The binder in this study covers a patch where a short loop, rising out of one helix, lies beside the acidic end of the target's last helix. Hydrophobic side chains, exposed backbone and negative charges sit close together there. The target is a Mycobacterium protein of the class-III aminotransferase family, possibly just one domain of it, and the binder is a 116-residue nanobody.

Target: MIEADGLIARAAEYGRYLRARLDELAAEFPGLVLDVRGRGLMCAFSLPTTTDRDELIRRLWQRRVIVLPSGSDSVRFRPALTVSRAEIDEAAEAVRHAVEDLA

Starting nanobody: QVQLVESGGGLVRTGGSLRLSCAASGSTSNIIAIKWYRQAPGLQREWIATIRTKGGPAYASSVEGRFTGSRENEETVYLYLNNLEPEDTAVYYCEVAFRGSGERYWGQGTQVTVSS

This is the structural model for those sequences.
């Protein structure tokens, strides 16, 4: 119970960190990284088209970052409750590279 | 290293049209997009368009359908402003996006004034 409560609090904190990193990418790539949103570690964002979204998923998968399709043009993250800040940083950097390739 | 020159602004009536241009010079390799922003008096800069090298352009909802961006070459883009409204009055700026860099480069801007 104490460990589960600690993981829930940590998940909320690291979810805010992931969200902040995605917000930075949205500011850097306006018109490409859209509608950043999230609840805890479950963060999502949209791309301009379904083609962009599908290509982003493919490029992230090649970089060992798994995101799931959501709706017609969004992706969503579902990291483990035990995710580290370093893993979040790696995921954010992978998104940056994938978005640069779409531009 | 990179210089940006915006031009084509002016005074037009409501419903009028203008073509803005953004020309980049200097170290222009690795440009992946040219972005357009505008800033009205007393307001923060607002992103309005992104002209990509590979994909199609993207627009802010406030200008979609009225503004059209195009790329003439690797260093020059245009922004066509149609059906202008007084609320479009602003200084318009372009900014380049480089692969792997967070550096920002803008010019002095070009004034667009839309009268009633």
């Amino acid at each position: 119970m104490i460990e589960a409560d600690g993981l829930i609090a940590r998940a909320a904190e690291y979810g805010r960190y992931l969200r902040a990193r995605l917000d930075e990418l949205a500011a850097e790539f306006p018109g490409l990284v859209l509608d950043v949103r999230g609840r805890g570690l479950m963060c999502a964002f949209s791309l301009p088209t379904t083609t962009d979204r599908d290509e982003l998923i493919r490029r992230l998968w090649q970089r060992r970052v798994i995101v799931l399709p959501s709706g017609s043009d969004s992706v969503r993250f579902r990291p483990a409750l035990t995710v580290s800040r370093a893993e979040i940083d790696e995921a954010a950097e992978a998104v940056r590279h994938a978005v640069e390739d779409l531009a | 290293q990179v210089q940006l020159v915006e031009s084509g602004g002016g005074l037009v009536r409501t419903g009028g049209s203008l073509r803005l241009s953004c020309a980049a010079s200097g170290s222009t390799s690795n440009i992946i997009a040219i972005k357009w922003y505008r800033q009205a008096p007393g307001l923060q800069r607002e992103w309005i368009a992104t002209i990509r090298t590979k994909g199609g352009p993207a627009y802010a909802s406030s200008v979609e359908g009225r503004f059209t961006g195009s790329r003439e070459n690797e260093e020059t883009v245009y922004l066509y402003l149609n059906n202008l409204e007084p609320e479009d009055t602003a200084v318009y700026y372009c900014e380049v996006a480089f692969r792997g860099s967070g550096e920002r480069y803008w010019g002095q801007g070009t004034q667009v004034t839309v009268s009633s």

Residues are numbered sequentially along each chain, without an antibody numbering scheme. All structures and changes in binding come from computation, and none has been measured. Each mutant is built on and compared with the working design, the best one so far.

## Mutant 1: R104V

Q: The binder's R104, in CDR3, only grazes target A27. What does R104V do?

A: Predicted affinity is much lower, and the mutant cannot be placed reliably on the target. So faint a contact does not explain the loss. The starting nanobody remains the working design.

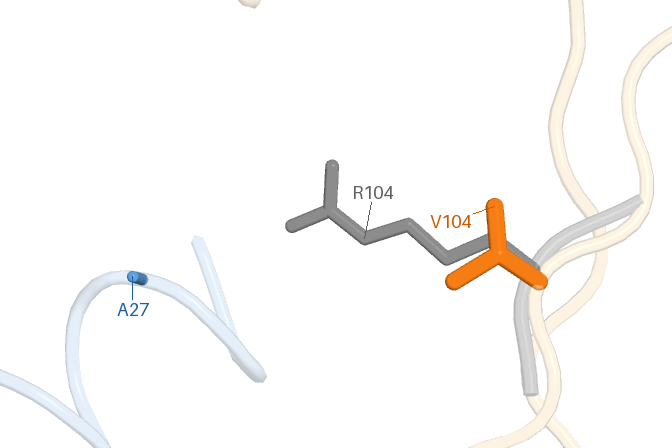
R104V overlaid near target A27, with the old side chain gray, the new one orange and target residues blue. The close-ups each come from a single predicted structure, whose polar contacts are dashed; some don't hold up in repeat predictions, and the text doesn't count them.

## Mutant 2: T53S + R99N

Q: Binder T53, in CDR2, hydrogen-bonds to the backbone of target A103. Binder R99, in CDR3, rests against target E100, bonds to its backbone and forms a salt bridge with D101. How does T53S + R99N fare?

A: It has far lower predicted affinity and no dependable pose. Asparagine lacks the reach and charge that seem to suit this acidic helix end, though T53S may also contribute.

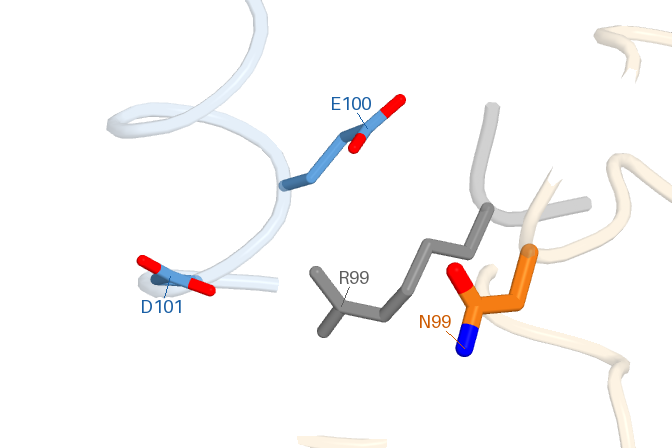
R99N overlaid beside target E100 and D101.

## Mutant 3: G55Y + R99Y

Q: Binder G55, in CDR2, brushes target L102 and A103, while binder R99 engages target E100 and D101. What follows from G55Y + R99Y?

A: Predicted affinity falls sharply, and the binding mode is uncertain. Tyrosine cannot make the salt bridge, and a ring replacing glycine may strain CDR2.

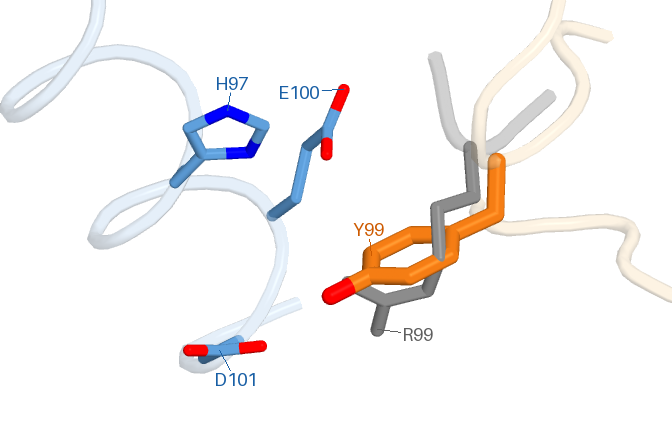
R99Y overlaid near target H97, E100 and D101.

## Mutant 4: A58L + R99Y

Q: A58L + R99Y again replaces the arginine facing target E100 and D101, along with a CDR2 alanine that touches target G31. What is the result?

A: Predicted affinity is much lower, with no reliable pose. The recurring loss of binder R99 makes it a suspect, but it is never replaced alone.

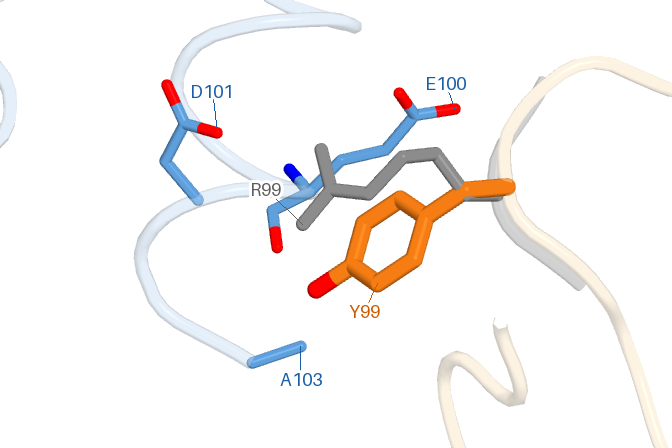
R99Y overlaid beside target E100, D101 and A103.

## Mutant 5: S101Y + G102R

Q: In the binder's CDR3, S101 skims target E28 and G102 has no lasting contact. What happens with S101Y + G102R?

A: Predicted affinity is higher, and both replacements enter the working design. Binder R102 forms a salt bridge with target E93, despite lying near the target's positive R96, while binder Y101 finds no regular partner. The added charge pair is a plausible cause, though the two replacements are not tested separately.

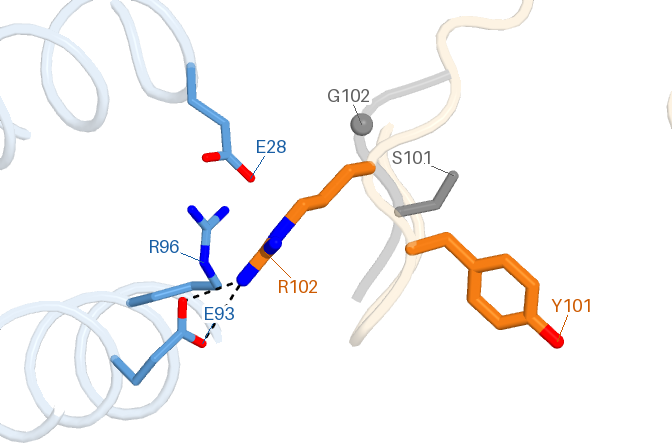
G102R and S101Y with target E28, E93 and R96.

## Mutant 6: K54V

Q: Binder K54, in CDR2, lies against target A103, bonds with it backbone to backbone, and also hydrogen-bonds to the backbone of target D101. How does K54V compare?

A: This one replacement leaves predicted affinity far lower and the pose unresolved. Valine has no amino group to offer the target's backbone, and its branching may disturb the fit against A103.

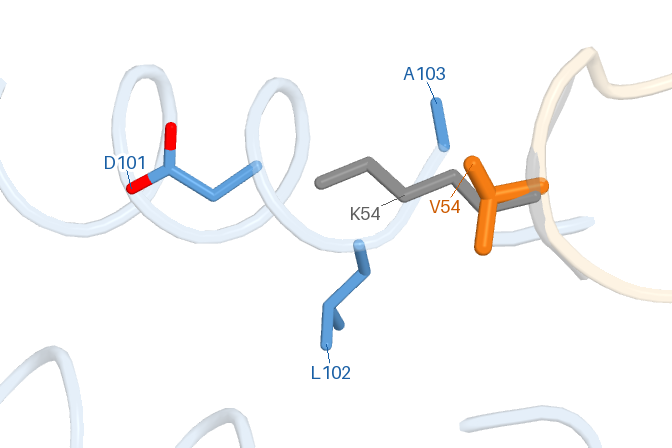
K54V overlaid beside target D101, L102 and A103.

## Mutant 7: G55R + G100K

Q: Binder G55 lightly touches target L102 and A103, and the backbone of binder G100, in CDR3, hydrogen-bonds to target E100. What does G55R + G100K bring?

A: Much lower predicted affinity, without a trustworthy pose. Positive charge might seem a match for this acidic surface, but either loop may depend on glycine's small size or backbone freedom.

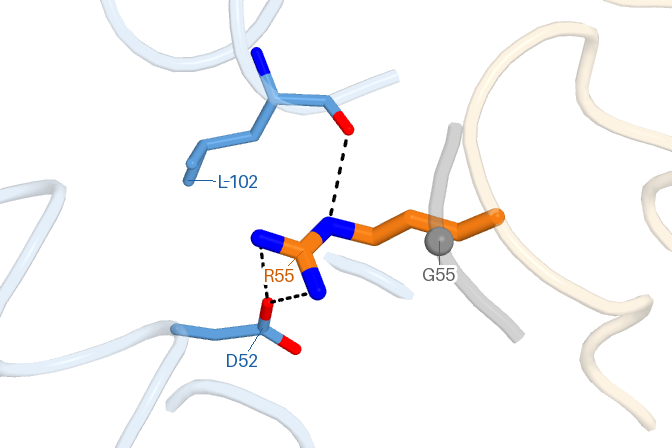
G55R near target D52 and L102.

## Mutant 8: I32H + R52N

Q: Binder I32, in CDR1, sits against target E100 and A103. Binder R52, in CDR2, contacts target L32 and A103 and forms a salt bridge with target D52. Where does I32H + R52N lead?

A: Predicted affinity drops steeply, and no convincing complex emerges. Asparagine is short and neutral, so it probably cannot do the arginine's two jobs. The more polar histidine may add to the loss.

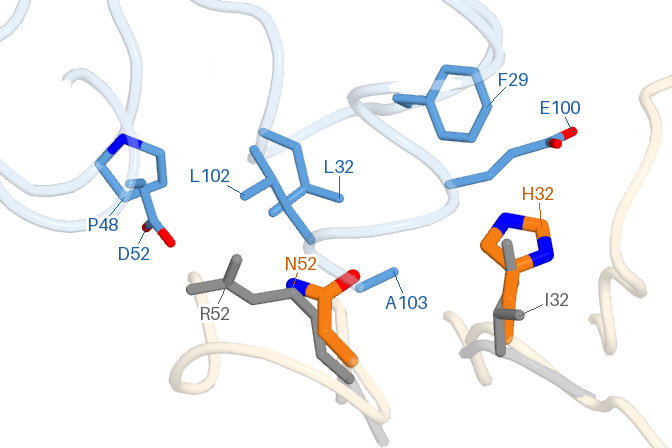
R52N and I32H overlaid among target F29, L32, P48, D52, E100, L102 and A103.

## Mutant 9: K35F

Q: Binder K35, in CDR1, hydrogen-bonds to the backbone of target E28 and leans on P30. What is the effect of K35F?

A: The mutant has higher predicted affinity and becomes the working design. The ring packs against target F29 and P30, a hydrophobic fit that apparently outweighs the lost hydrogen bond. Elsewhere, binder T50 gains contact with target L32, and binder R104 meets target E28 and forms a salt bridge. Binder R99 stops packing against target E100.

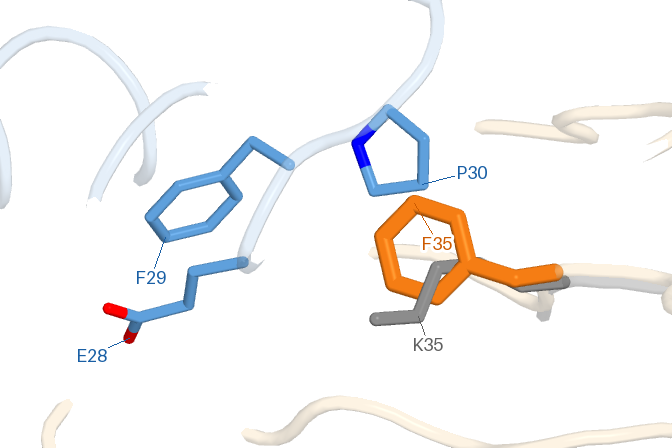
K35F beside target E28, F29 and P30.

## Mutant 10: F35L + R52K

Q: Binder F35 covers target F29 and P30, and binder R52 spans target L32, A103 and D52. How does F35L + R52K perform?

A: Predicted affinity is far lower, and the placement is uncertain. Hydrophobicity and charge are both preserved, so the flat shape of the ring or of arginine's guanidinium group may matter.

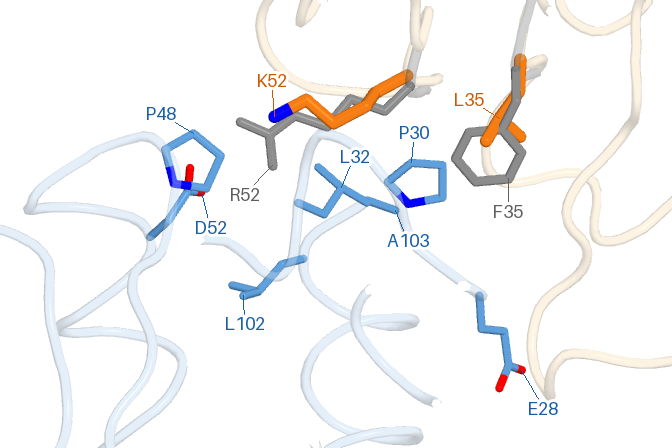
R52K and F35L overlaid among target E28, P30, L32, P48, D52, L102 and A103.

## Mutant 11: I32F + A58Q

Q: Binder I32 touches target E100 and A103, and binder A58 touches target G31. What comes of I32F + A58Q?

A: Predicted affinity rises, and the working design takes on both replacements. Binder F32 keeps the old contacts and adds target F29, while Q58 extends from target G31 to P48. Either may help by covering more surface.

Binder R52 also gains a hydrogen bond to the backbone of target L102, and binder K54 now sits near the like charge of target R59. Binder R99 packs against target E100 again but loses its salt bridge with D101.

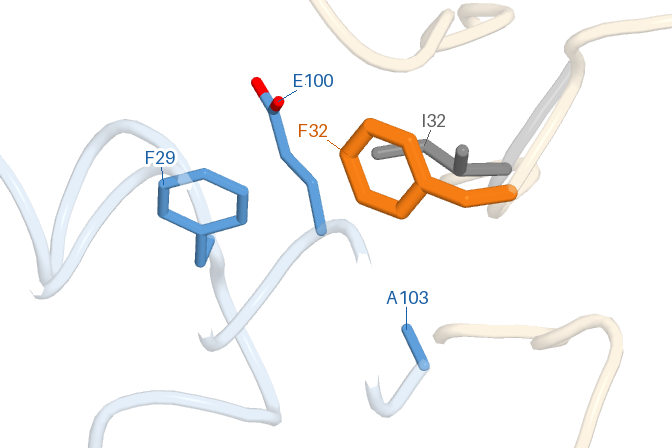
I32F with target F29, E100 and A103.

## Mutant 12: F32Y + T50I

Q: Binder F32 nestles against target F29, E100 and A103. Binder T50, in CDR2, hydrogen-bonds to the backbone of target P30 and touches L32. What about F32Y + T50I?

A: The pair gives much lower predicted affinity. Binder Y32 keeps the same partners, and I50 contacts target G31 and L32 but has no hydroxyl for the bond to P30. That may be the main cost, although binder F35 also loses target F29 and binder R52 loses target A103.

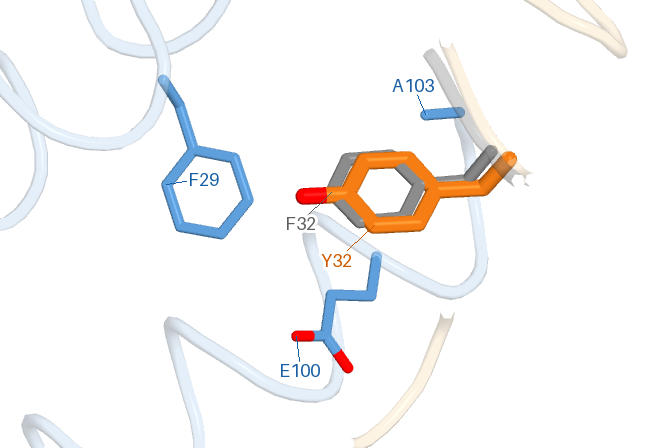
F32Y beside target F29, E100 and A103.

## Mutant 13: F35I + R52K

Q: Binder F35 lies on target F29 and P30, while binder R52 reaches target L32, D52, L102 and A103. How does F35I + R52K turn out?

A: Predicted affinity is much lower, and the binder shifts. Its I35 keeps only target P30 and its K52 only target L32, while its K54 loses the hydrogen bonds to target D101 and A103. Each new side chain seems too small to span the old partners.

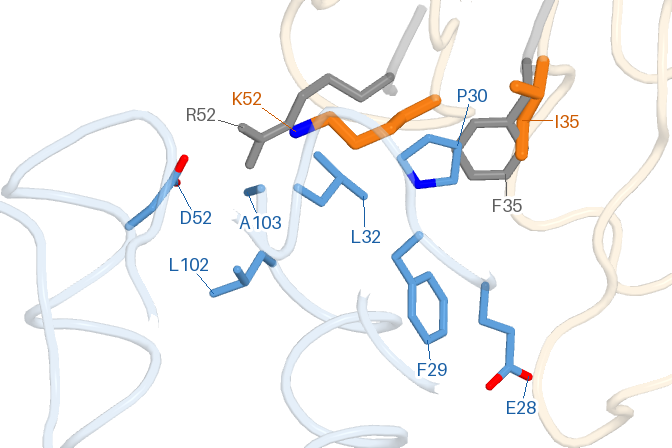
R52K and F35I among target E28, F29, P30, L32, D52, L102 and A103.

## Mutant 14: K54S + G100I

Q: Binder K54 bonds to the backbone of target D101 and A103, close to target R59, and binder G100 bonds to target E100. What does K54S + G100I change?

A: Predicted affinity ends up far lower. Binder S54 holds just a hydrogen bond to the backbone of target A103, and I100 makes no consistent contact. Binder F35, T50 and R52 lose contacts too. Any relief from repulsion by target R59 appears too small to compensate.

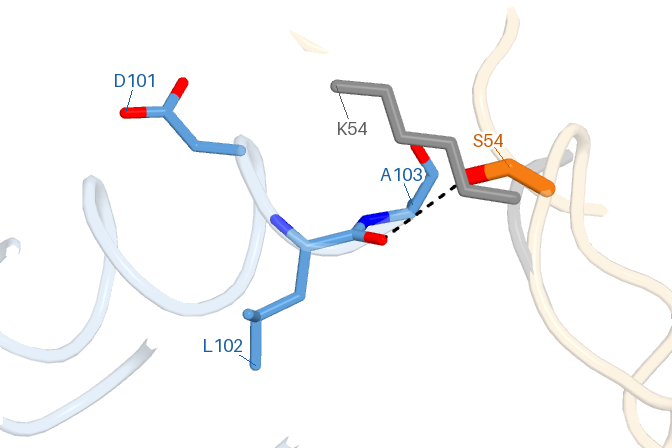
K54S beside target D101, L102 and A103.

## Mutant 15: R99W + G100T

Q: Binder R99 and G100 both hydrogen-bond to target E100, and R99 also rests on it. What is predicted for R99W + G100T?

A: Far lower affinity, with no well-defined pose. A bulky ring beside a branched residue may distort the stretch of CDR3 that holds this glutamate.

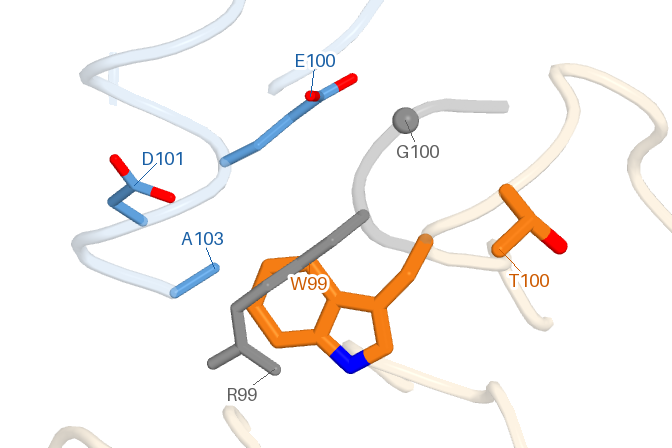
R99W and G100T overlaid near target E100, D101 and A103.

## Mutant 16: R52A + R102K

Q: Binder R52 pairs with target D52 and contacts L32, L102 and A103, while binder R102 pairs with target E93. How does R52A + R102K do?

A: Predicted affinity is much lower, and the pose moves. Neither new residue keeps a stable contact, and binder K54 and R99 lose part of their hold. Stripping position 52 to alanine is the likelier cause, but the lysine's share is unknown.

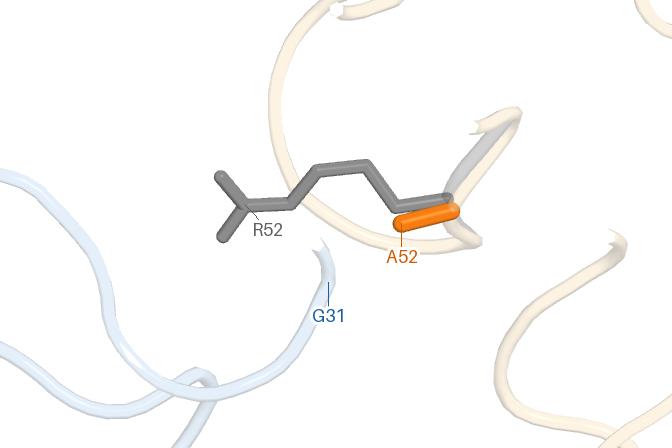
R52A in an overlay with target G31.

## Mutant 17: F32L + R104K

Q: Binder F32 contacts target F29, E100 and A103, and binder R104 now simply lies against target E28. What happens with F32L + R104K?

A: Predicted affinity is lower, though less drastically. The binder's leucine keeps all three partners, and its lysine retains target E28 and adds a hydrogen bond to that backbone. Binder R102 gains packing with target R96, while binder R99 loses packing with target E100. These contacts do not clearly explain the decline.

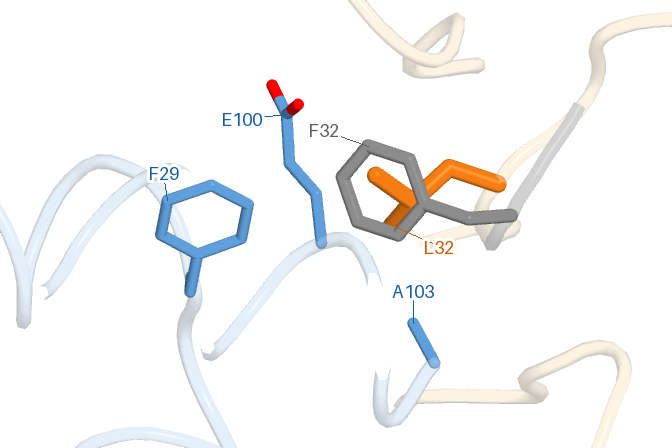
F32L with target F29, E100 and A103.

## Mutant 18: F35Y + R104Y

Q: Binder F35 packs against target F29 and P30, and binder R104 against target E28. What follows F35Y + R104Y?

A: Predicted affinity is far lower, and the binder adopts a different pose. Its Y35 touches target A86 and hydrogen-bonds to D89, while its Y104 has no lasting partner. The extra hydroxyl may fit poorly at the original site, or the lost arginine may be responsible.

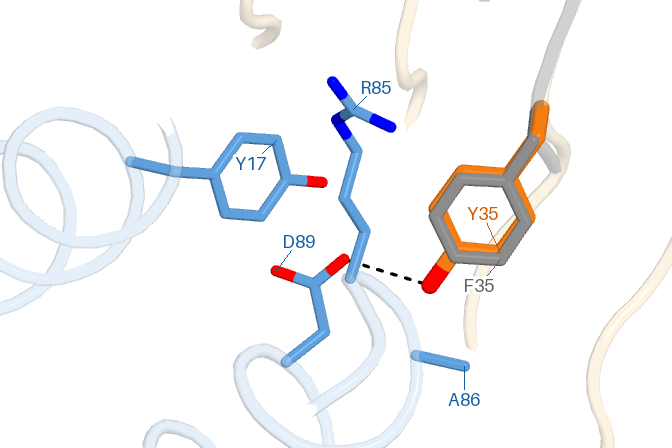
F35Y in an overlay with target Y17, R85, A86 and D89.

## Mutant 19: T50Y + R52F

Q: Binder T50 bonds to the backbone of target P30 and touches L32, and binder R52 engages target L32, D52, L102 and A103. What does T50Y + R52F yield?

A: Much lower predicted affinity and no credible pose. The two rings probably crowd the interface, and phenylalanine cannot supply arginine's polar bonds.

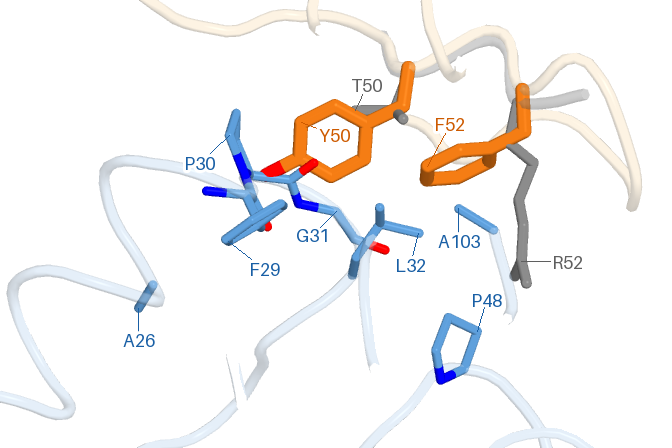
R52F and T50Y overlaid among target A26, F29, P30, G31, L32, P48 and A103.

## The overall result

The best design is mutant 11, which carries I32F + K35F + A58Q + S101Y + G102R. Its predicted affinity is much higher than the starting nanobody's, and its interface is modelled with confidence.

Final nanobody: QVQLVESGGGLVRTGGSLRLSCAASGSTSNIFAIFWYRQAPGLQREWIATIRTKGGPQYASSVEGRFTGSRENEETVYLYLNNLEPEDTAVYYCEVAFRGYRERYWGQGTQVTVSS

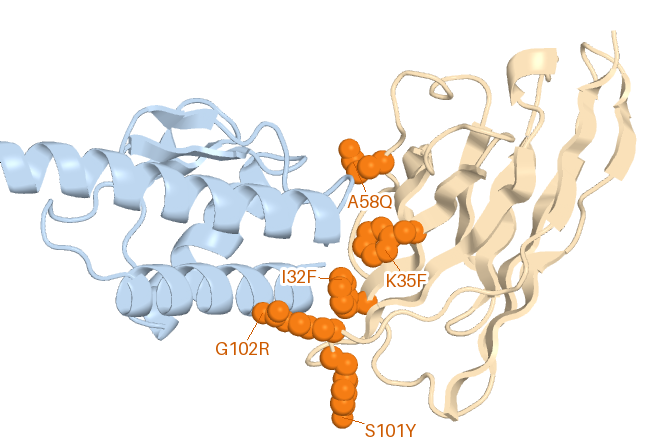
The final complex, with the target pale blue, the binder pale orange and the side chains that differ from the start as orange spheres.

## What this target wants

The predictions favor hydrophobic cover over the target's F29, P30 and G31. Phenylalanines at binder positions 32 and 35 provide it, together with the untested framework residue W47 and with Q58, which reaches target P48. Only F35 shows a predicted gain in isolation.

Around that patch, they favor precise polar contacts. In the binder's CDR2, these come from a small hydroxyl side chain at 50 for the target's P30 backbone, arginine at 52 for target D52, and T53 and K54 for the backbone at the target's chain end. In CDR3, R99 and G100 hold target E100, R102 pairs with target E93, and R104 lies against target E28.

The predictions argue against valine at binder positions 54 and 104, each tested alone. On the weaker evidence of paired replacements, they also argue against giving up R52 or R99, adding side chains at glycines 55 and 100, putting bulk at 50, or swapping either phenylalanine for tyrosine or an aliphatic residue.